# Antibody Fv variants against UPF0250 protein DPBNPPHM_04127

The target was UPF0250 protein DPBNPPHM_04127, from Gammaproteobacteria.

Target sequence (residues written without a prefix): MAKPVNQEPPKIEFPCRYSIRVLGEGHDQFIDRVVEIIQGHAPELKREHAKAKNSSKGTWLSVHVVIDATGEEQLAAIHMSLKAYASVKMVI

Starting Fv (heavy chain H:, light chain L:, each numbered sequentially): VH: QVQLQQWGAGLLKPSETLSLTCAVYGGSVSSSSWSWIRQPPGKGLEWIGEIDPSLNTNYNPSLKSRVTMSVDTSKNQFSLKVSSVTAADTAVYFCARIRHWSQALDVWGKGTTVTVSS VL: QSVLTQPPSASGTPGQRVSISCSGSSSKFADEPVWWYQQLPGTAPKLLIFHNRFRPSGVPDRFSGSKSGTSASLAISGLRSEDEADYYCAALLIEEQVRVFGTGTKVTVL

Folding the sequences together gives this model.
């Protein structure tokens, strides 16, 4: 028997594994700078766990990390800090 | 909380320019990203484009050559223009807010019906 | 171009569980999060689910989302007559910097 769905108002149960993807200009420091920004809010993130790949056309660089998110305030701060970096085009 | 009110001309002739405006209440147009979405009669939703607080735009590639979005901070409004309309542009047009970290379209206008005569 | 495919319709009786799939044609969709929107007849869409599984404030917990590989699902448990609406999945294709909507599913409550 499937467990009933939780009936409470909106929930993100923290801590949770949360994926962050960052698109931006593909220069040498981009990955390191993105990871450094996220580490300022999620210090347990290790550089070797970040994955990056060039866009299909080679114009952009995509960085993917997964963090143990601790709250909505943390996620909002990460997104704001990433968007303040001029090389960043999009964060999801 | 944030509410959106939209308006614009509802009946156009082919080749005219569609112009729609969305006013932001309960928040600042400068603090979020904003989007326009359309829905032809009896059909699904189509994203038109979006504009961020730095005024960078992204448009649907199928419409990009004909679409311009803009922000008027003094009136707390954002706008859509679609040039050279045809009957294929007949749709209900919605404005919406993009919530920054969730990237969700979490607040929507009520829609504006636009008909392009044949 | 990328397409998010949904079944055109789904139905159930009050109290049943209804599920709606959302499938991407590209393997890249395995990495892309999905949003869900409800559109009641004659109204604007409303956000139900963001980032695959999270509910915003005000959305009842009988709505749930999940994603596995290139397929996402919205489930409605305890189906009610007010759930009769069109449902759209959506994705943000980060490399293309575009948003795409699914083909839409009309849910009918019998």
């Amino acid at each position: 028997m499937a467990k009933p769905v939780n009936q409470e108002p909106p929930k993100i149960e923290f801590p949770c594994r949360y994926s962050i993807r960052v698109l931006g200009e593909g220069h040498d420091q981009f990955i390191d700078r993105v990871v450094e920004i996220i580490q300022g809010h999620a210090p347990e993130l290790k550089r070797e766990h970040a994955k990056a790949k060039n866009s299909s056309k080679g114009t952009w660089l995509s960085v993917h990390v997964v963090i143990d998110a601790t709250g909505e305030e943390q996620l909002a701060a990460i997104h704001m800090s990433l968007k303040a970096y001029a090389s960043v085009k999009m964060v999801i | 909380q944030v509410q959106l009110q939209q308006w614009g001309a509802g009946l156009l002739k082919p080749s005219e320019t569609l112009s729609l405006t969305c006013a932001v209440y309960g928040g600042s147009v400068s603090s979020s990203s904003w989007s326009w979405i359309r829905q032809p009669p009896g059909k699904g939703l189509e994203w038109i484009g979006e504009i961020d607080p730095s005024l960078n735009t992204n448009y649907n590639p199928s419409l990009k050559s004909r679409v311009t979005m803009s922000v008027d901070t003094s009136k707390n409004q954002f706008s859509l223009k679609v040039s050279s309309v045809t009957a294929a542009d007949t749709a209900v047009y919605f404005c919406a807010r993009i919530r920054h970290w969730s990237q969700a379209l979490d607040v929507w206008g009520k829609g504006t019906t636009v008909t392009v005569s044949s | 171009q990328s397409v998010l495919t949904q079944p055109p319709s789904a139905s159930g009786t009050p109290g049943q569980r209804v599920s709606i799939s959302c499938s991407g044609s590209s393997s890249k969709f395995a990495d892309e999060p999905v949003w869900w929107y409800q559109q009641l007849p004659g109204t604007a869409p409303k956000l139900l689910i963001f980032h695959n599984r999270f509910r915003p404030s005000g959305v009842p917990d009988r709505f749930s989302g999940s994603k596995s590989g290139t397929s996402a699902s919205l489930a409605i448990s305890g189906l009610r007559s007010e759930d009769e609406a069109d449902y759209y999945c959506a994705a943000l294709l980060i490399e293309e910097q575009v948003r795409v909507f699914g083909t839409g599913t009309k849910v009918t409550v019998l």

All structures and outcomes here were computed with a structural model, so they are likely but have not been verified by measurement.

## The light-chain loops

In round 1, H:N58→D + L:F50→I + L:E95→G was predicted to bind far worse than the start, which remained the working design. L:E95 had rested against S55 and hydrogen-bonded to the backbone and side chain of S56, whereas glycine only grazed S55. Isoleucine lost the contact of L:F50 with I12, and H:58 stayed marginal. The L:E32 salt bridge to R21 and the L:I94 contact with M90 also disappeared.

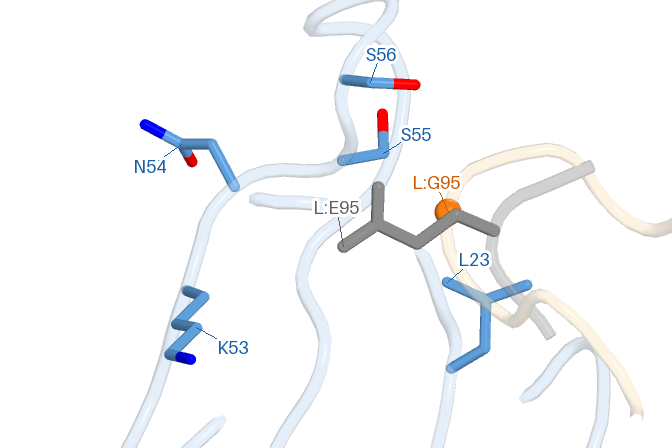
L:E95→G, with the old side chain in gray, the new one in orange, and target residues L23, K53, N54, S55 and S56 in blue. The close-ups each come from a single predicted structure, whose polar contacts are dashed; the text follows the consensus of the predictions, so the two can differ.

Round 2, H:D52→E + L:P33→L + L:R53→Y, was inferior by the score and was dropped. Leucine kept the proline's contact with I92 and added R21, but tyrosine gave up the arginine's hydrogen bond to the R17 backbone. H:52 still only brushed K83. The pose shifted, bringing CDR-L2 against P10 and K11 while separating R21 from L:E32 and L:I94.

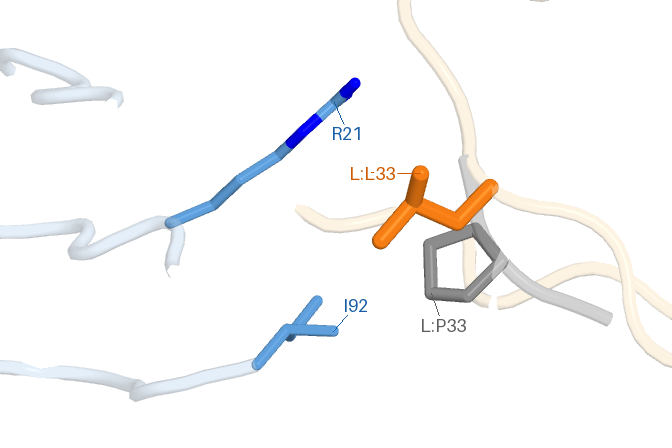
L:P33→L with target residues R21 and I92.

H:Q103→D + L:E95→R, in round 3, was predicted to bind far worse. Aspartate traded contact with I92 for a hydrogen bond to H79, and arginine lay against W60 instead of holding S55 and S56. The Fv moved and gained some CDR-L2 contacts, but L:D31 and L:E32 both released R21, and L:H51 left Y18.

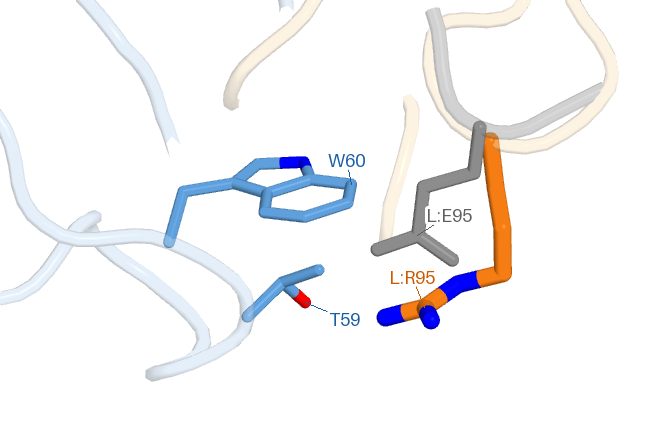
L:E95→R with target residues T59 and W60, the old binder overlaid on the new pose.

## CDR-H3 and the target helix

The single mutation of round 4, H:H100→G, was predicted to bind better and entered the working design. Histidine had pressed against A76 and M80, while glycine merely skimmed H79. Lost contacts do not explain a gain, though the ring may have crowded the helix, or glycine may have let the loop relax.

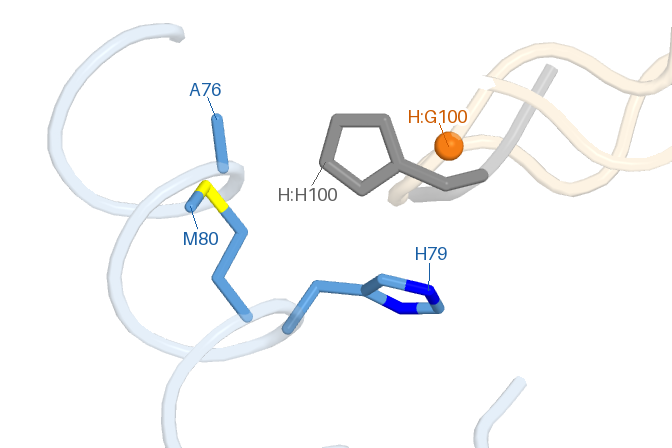
H:H100→G with target residues A76, H79 and M80.

Round 5 tried H:G100→E + H:S102→K + L:E32→R, which was inferior by the score to the new working design. Glutamate contacted H79 and made a backbone hydrogen bond to it, while lysine lost the serine's faint touch on Y18. At L:32, the salt bridge to R21 became two neighboring positive charges, a plausible penalty, and L:D31 lost a salt bridge to K53.

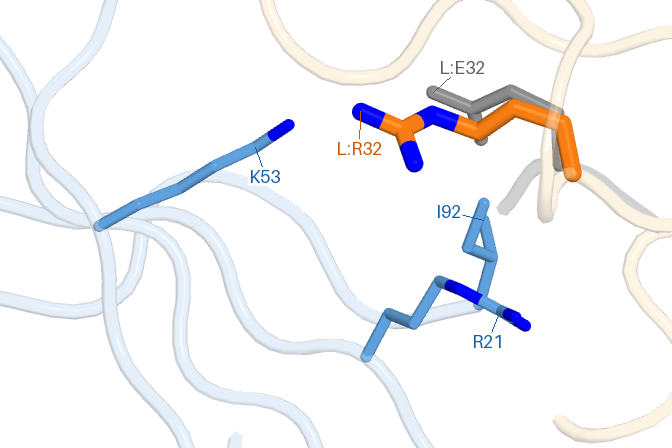
L:E32→R with target residues R21, K53 and I92.

With H:D52→N + H:G100→H + H:W101→Y, the round 6 variant was predicted to bind worse. Neutral asparagine could not keep the salt bridge that H:D52 now made with K83. Tyrosine retained the tryptophan's contacts with Y18, E72, L75, A76 and H79, and added a hydrogen bond to E72. Histidine, lying against A76 and H79, reversed round 4 and so probably contributed to the loss.

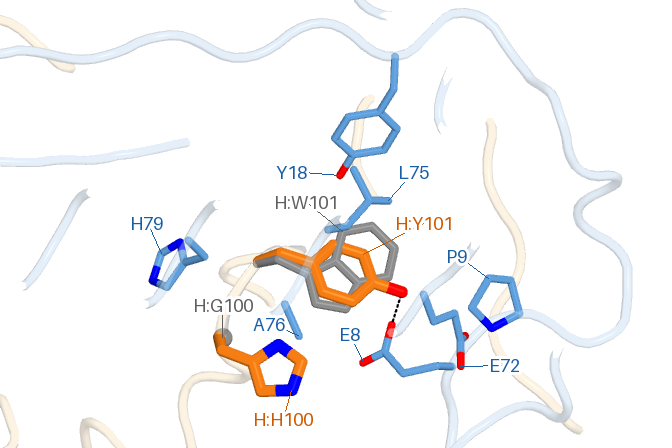
H:W101→Y and H:G100→H with target residues including Y18, E72, L75, A76 and H79.

By the score, H:Q103→M + L:E32→D was inferior in round 7. Methionine met H79 rather than I92, which L:H51 contacted instead. Aspartate kept the negative charge but lost the salt bridge to R21, presumably because it was too short to reach.

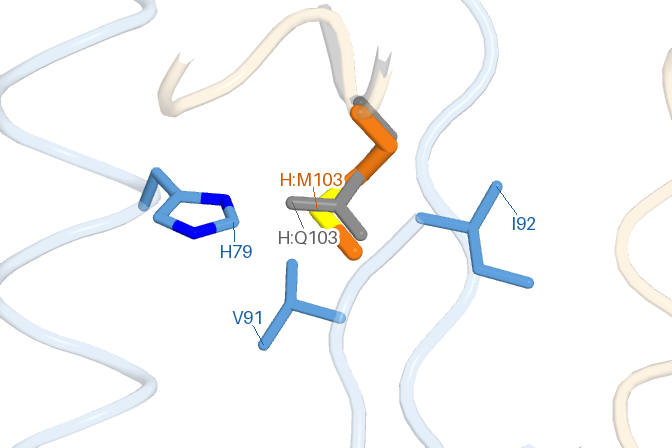
H:Q103→M with target residues H79, V91 and I92.

In round 8, H:G100→S was predicted to bind about equally well, and glycine stayed. Serine lightly touched A76 as well as the H79 that glycine had skimmed. Together with round 4, this suggested that small size mattered more here than glycine's particular flexibility.

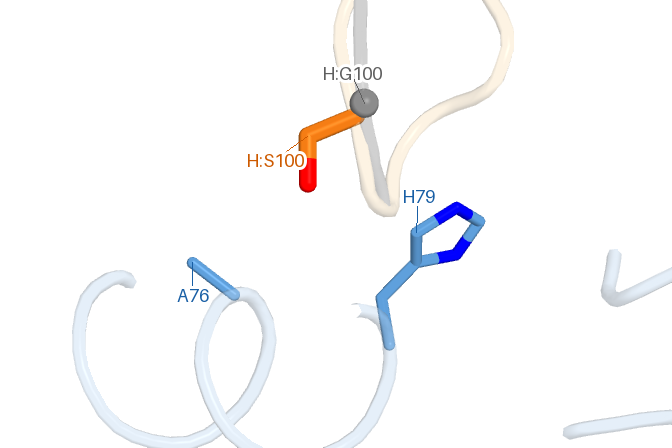
H:G100→S with target residues A76 and H79.

Round 9 combined H:Q103→H + L:A30→G + L:Q97→E and was far inferior by the score. Histidine kept I92 and reached V91, hydrogen-bonding to its backbone, while L:30 remained out of steady contact. Glutamate exchanged the glutamine's packing against L23 and M90 for a salt bridge to K89. The salt bridges to K83 and R21 broke, and L:L92 also left M90, so the new polar bonds apparently did not repay the losses.

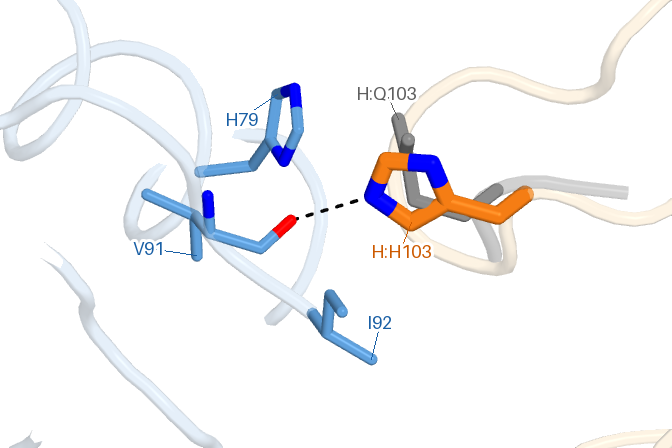
H:Q103→H with target residues H79, V91 and I92.

## The target's N-terminal loop and strands

H:R99→H + L:I94→L was superior by the score in round 10, and both mutations were carried forward. Arginine had lacked a stable partner, whereas histidine lay against P9 and P10. Leucine kept R21, L23 and I92 but let go of V22 and M90. A shift in pose also brought L:F50 and L:P56 onto P10. Rings stack well against proline, which may explain the gain, although neither mutation was tested alone.

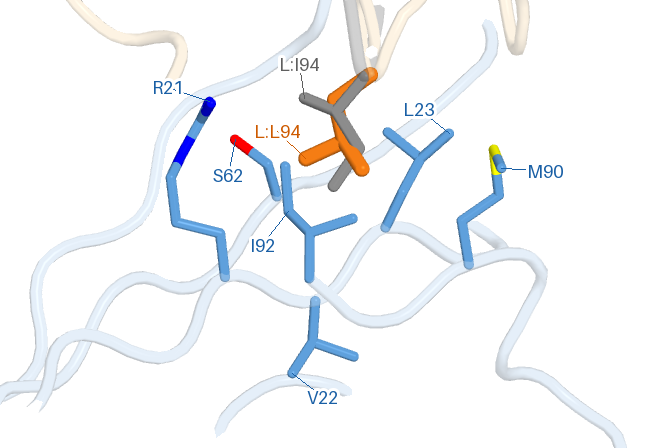
L:I94→L with target residues R21, V22, L23, S62, M90 and I92.

Round 11, L:F50→I + L:F54→Y + L:E95→Y, was about level with the working design by the score and was not kept. Isoleucine lost P10 and most of its contact with I12. L:Y54 preserved the packing against I12, C16 and Y18 and hydrogen-bonded to the R17 backbone, which L:R53 released. L:Y95 kept S55, reached L23 and bonded to S62, while S56 lost its bonds to both L:95 and L:K28. Gains and losses may have canceled.

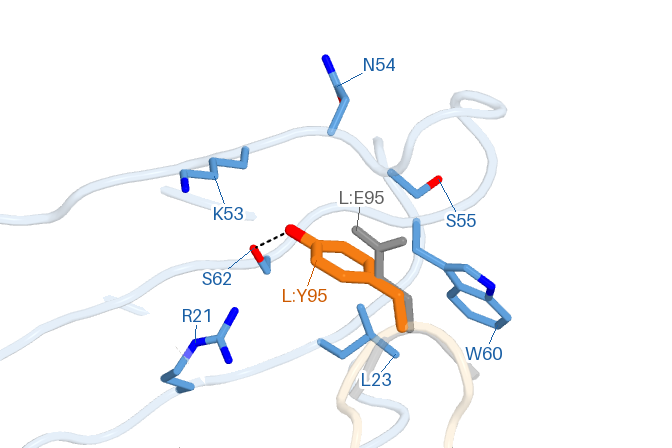
L:E95→Y with target residues including L23, S55, W60 and S62.

In round 12, H:H99→I + L:E32→G + L:Q97→W was predicted to bind far worse. Isoleucine lost P9 and P10, glycine removed the salt bridge to R21, and tryptophan held M90 but not L23. In the altered pose, H:G100 gained a backbone hydrogen bond to H79, but L:K28 left S56, and L:F50 and L:P56 left P10. The proline contacts gained in round 10 were thus undone.

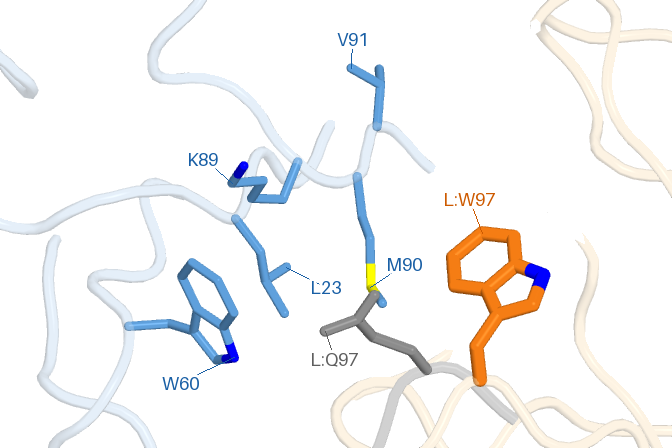
L:Q97→W with target residues L23, W60, K89, M90 and V91.

H:G100→A + L:P56→G left predicted binding essentially unchanged in round 13, so the working design stood. Alanine sat more firmly against H79 and made a backbone hydrogen bond to it. Glycine at L:56 only grazed K11, and both this position and H:H99 lost P10. The result was consistent with tolerance for small residues at H:100.

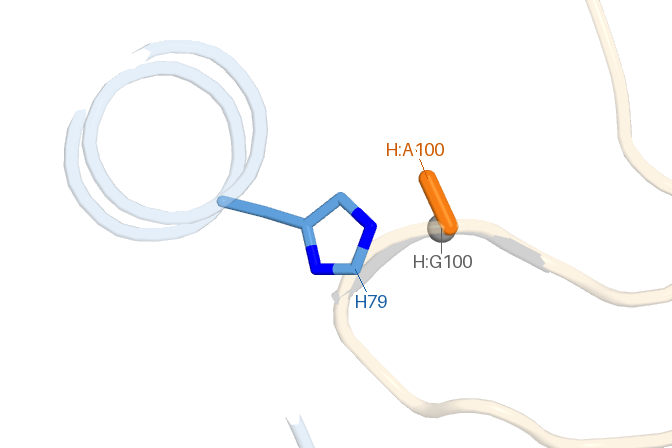
H:G100→A with target residue H79.

## The target surfaces around Y18 and I92

The round 14 variant, H:W101→T + H:V107→H + L:L94→Q, was far inferior by the score. Tryptophan had spanned I12, Y18, E72, L75, A76 and H79, of which threonine reached only L75. Glutamine kept I92 and bonded to S62 but lost R21 and L23, and H:107 moved its faint contact from Q7 to E8. Other contacts rearranged, and the R21 salt bridge broke. Removing the large aromatic ring was a likely cause, though it was not tested separately.

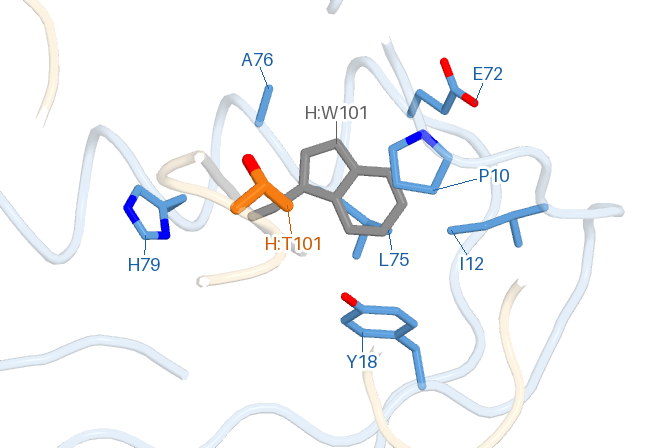
H:W101→T with target residues P10, I12, Y18, E72, L75, A76 and H79.

In round 15, H:S33→D + L:L92→T + L:L94→R was predicted to bind better and became the working design. Aspartate just reached K83, where serine had made no lasting contact, and threonine kept I92 but lost M90. Arginine preserved the packing against R21, L23 and I92 and added a hydrogen bond to S62. It also put a positive charge near R21, whose salt bridge to L:E32 disappeared. Gains elsewhere may have outweighed this: H:W101 made a backbone hydrogen bond to Y18, L:P33 met R21, and L:W35 met I92.

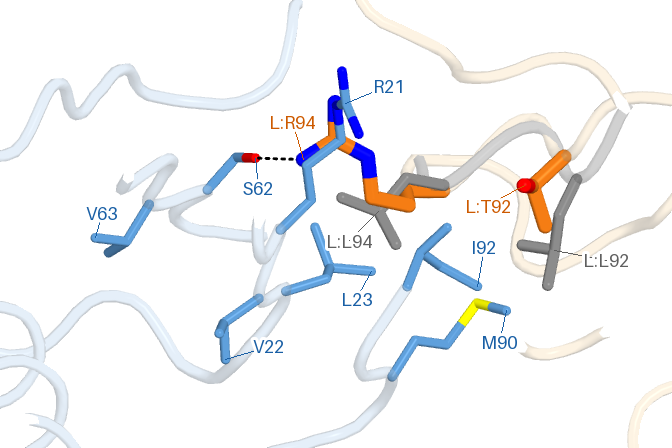
L:L94→R and L:L92→T with target residues including R21, L23, S62, M90 and I92.

## The whole interface

The round 15 design was the best overall and was predicted to bind far better than the start. It carried H:S33→D + H:R99→H + H:H100→G + L:L92→T + L:I94→R.

Final sequence: VH: QVQLQQWGAGLLKPSETLSLTCAVYGGSVSSSDWSWIRQPPGKGLEWIGEIDPSLNTNYNPSLKSRVTMSVDTSKNQFSLKVSSVTAADTAVYFCARIHGWSQALDVWGKGTTVTVSS VL: QSVLTQPPSASGTPGQRVSISCSGSSSKFADEPVWWYQQLPGTAPKLLIFHNRFRPSGVPDRFSGSKSGTSASLAISGLRSEDEADYYCAATLREEQVRVFGTGTKVTVL

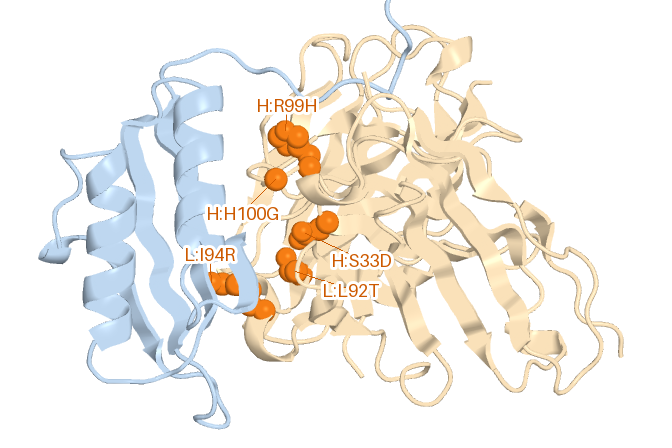
The final complex, with the target in pale blue, the binder in pale orange and side chains that differ from the start as orange spheres.

The predictions favored a large aromatic residue at H:101, with tryptophan spanning I12, Y18 and the helix, next to a small residue such as glycine or serine at H:100. Only H:100 was varied alone, so the other preferences are less certain. Rings at H:99, L:50 and L:56 suited P10, and an aromatic at L:54 covered I12, C16 and Y18.

On the strands, the favored designs surrounded I92 and covered L23 and M90, using glutamines at H:103 and L:97 and, at L:94, a side chain with enough hydrocarbon to lie across R21, L23 and I92. L:95 was best served by a hydrogen-bonding group: glutamate for S56, or possibly tyrosine for S62.

The predictions argued against bulk at H:100, a small residue at H:101, glycine or arginine at L:95, and trading away the packing of L:Q97. They also favored keeping glutamate at L:32, although the final design did without its salt bridge to R21. A new hydrogen bond or salt bridge was seldom enough when existing contacts were lost with it.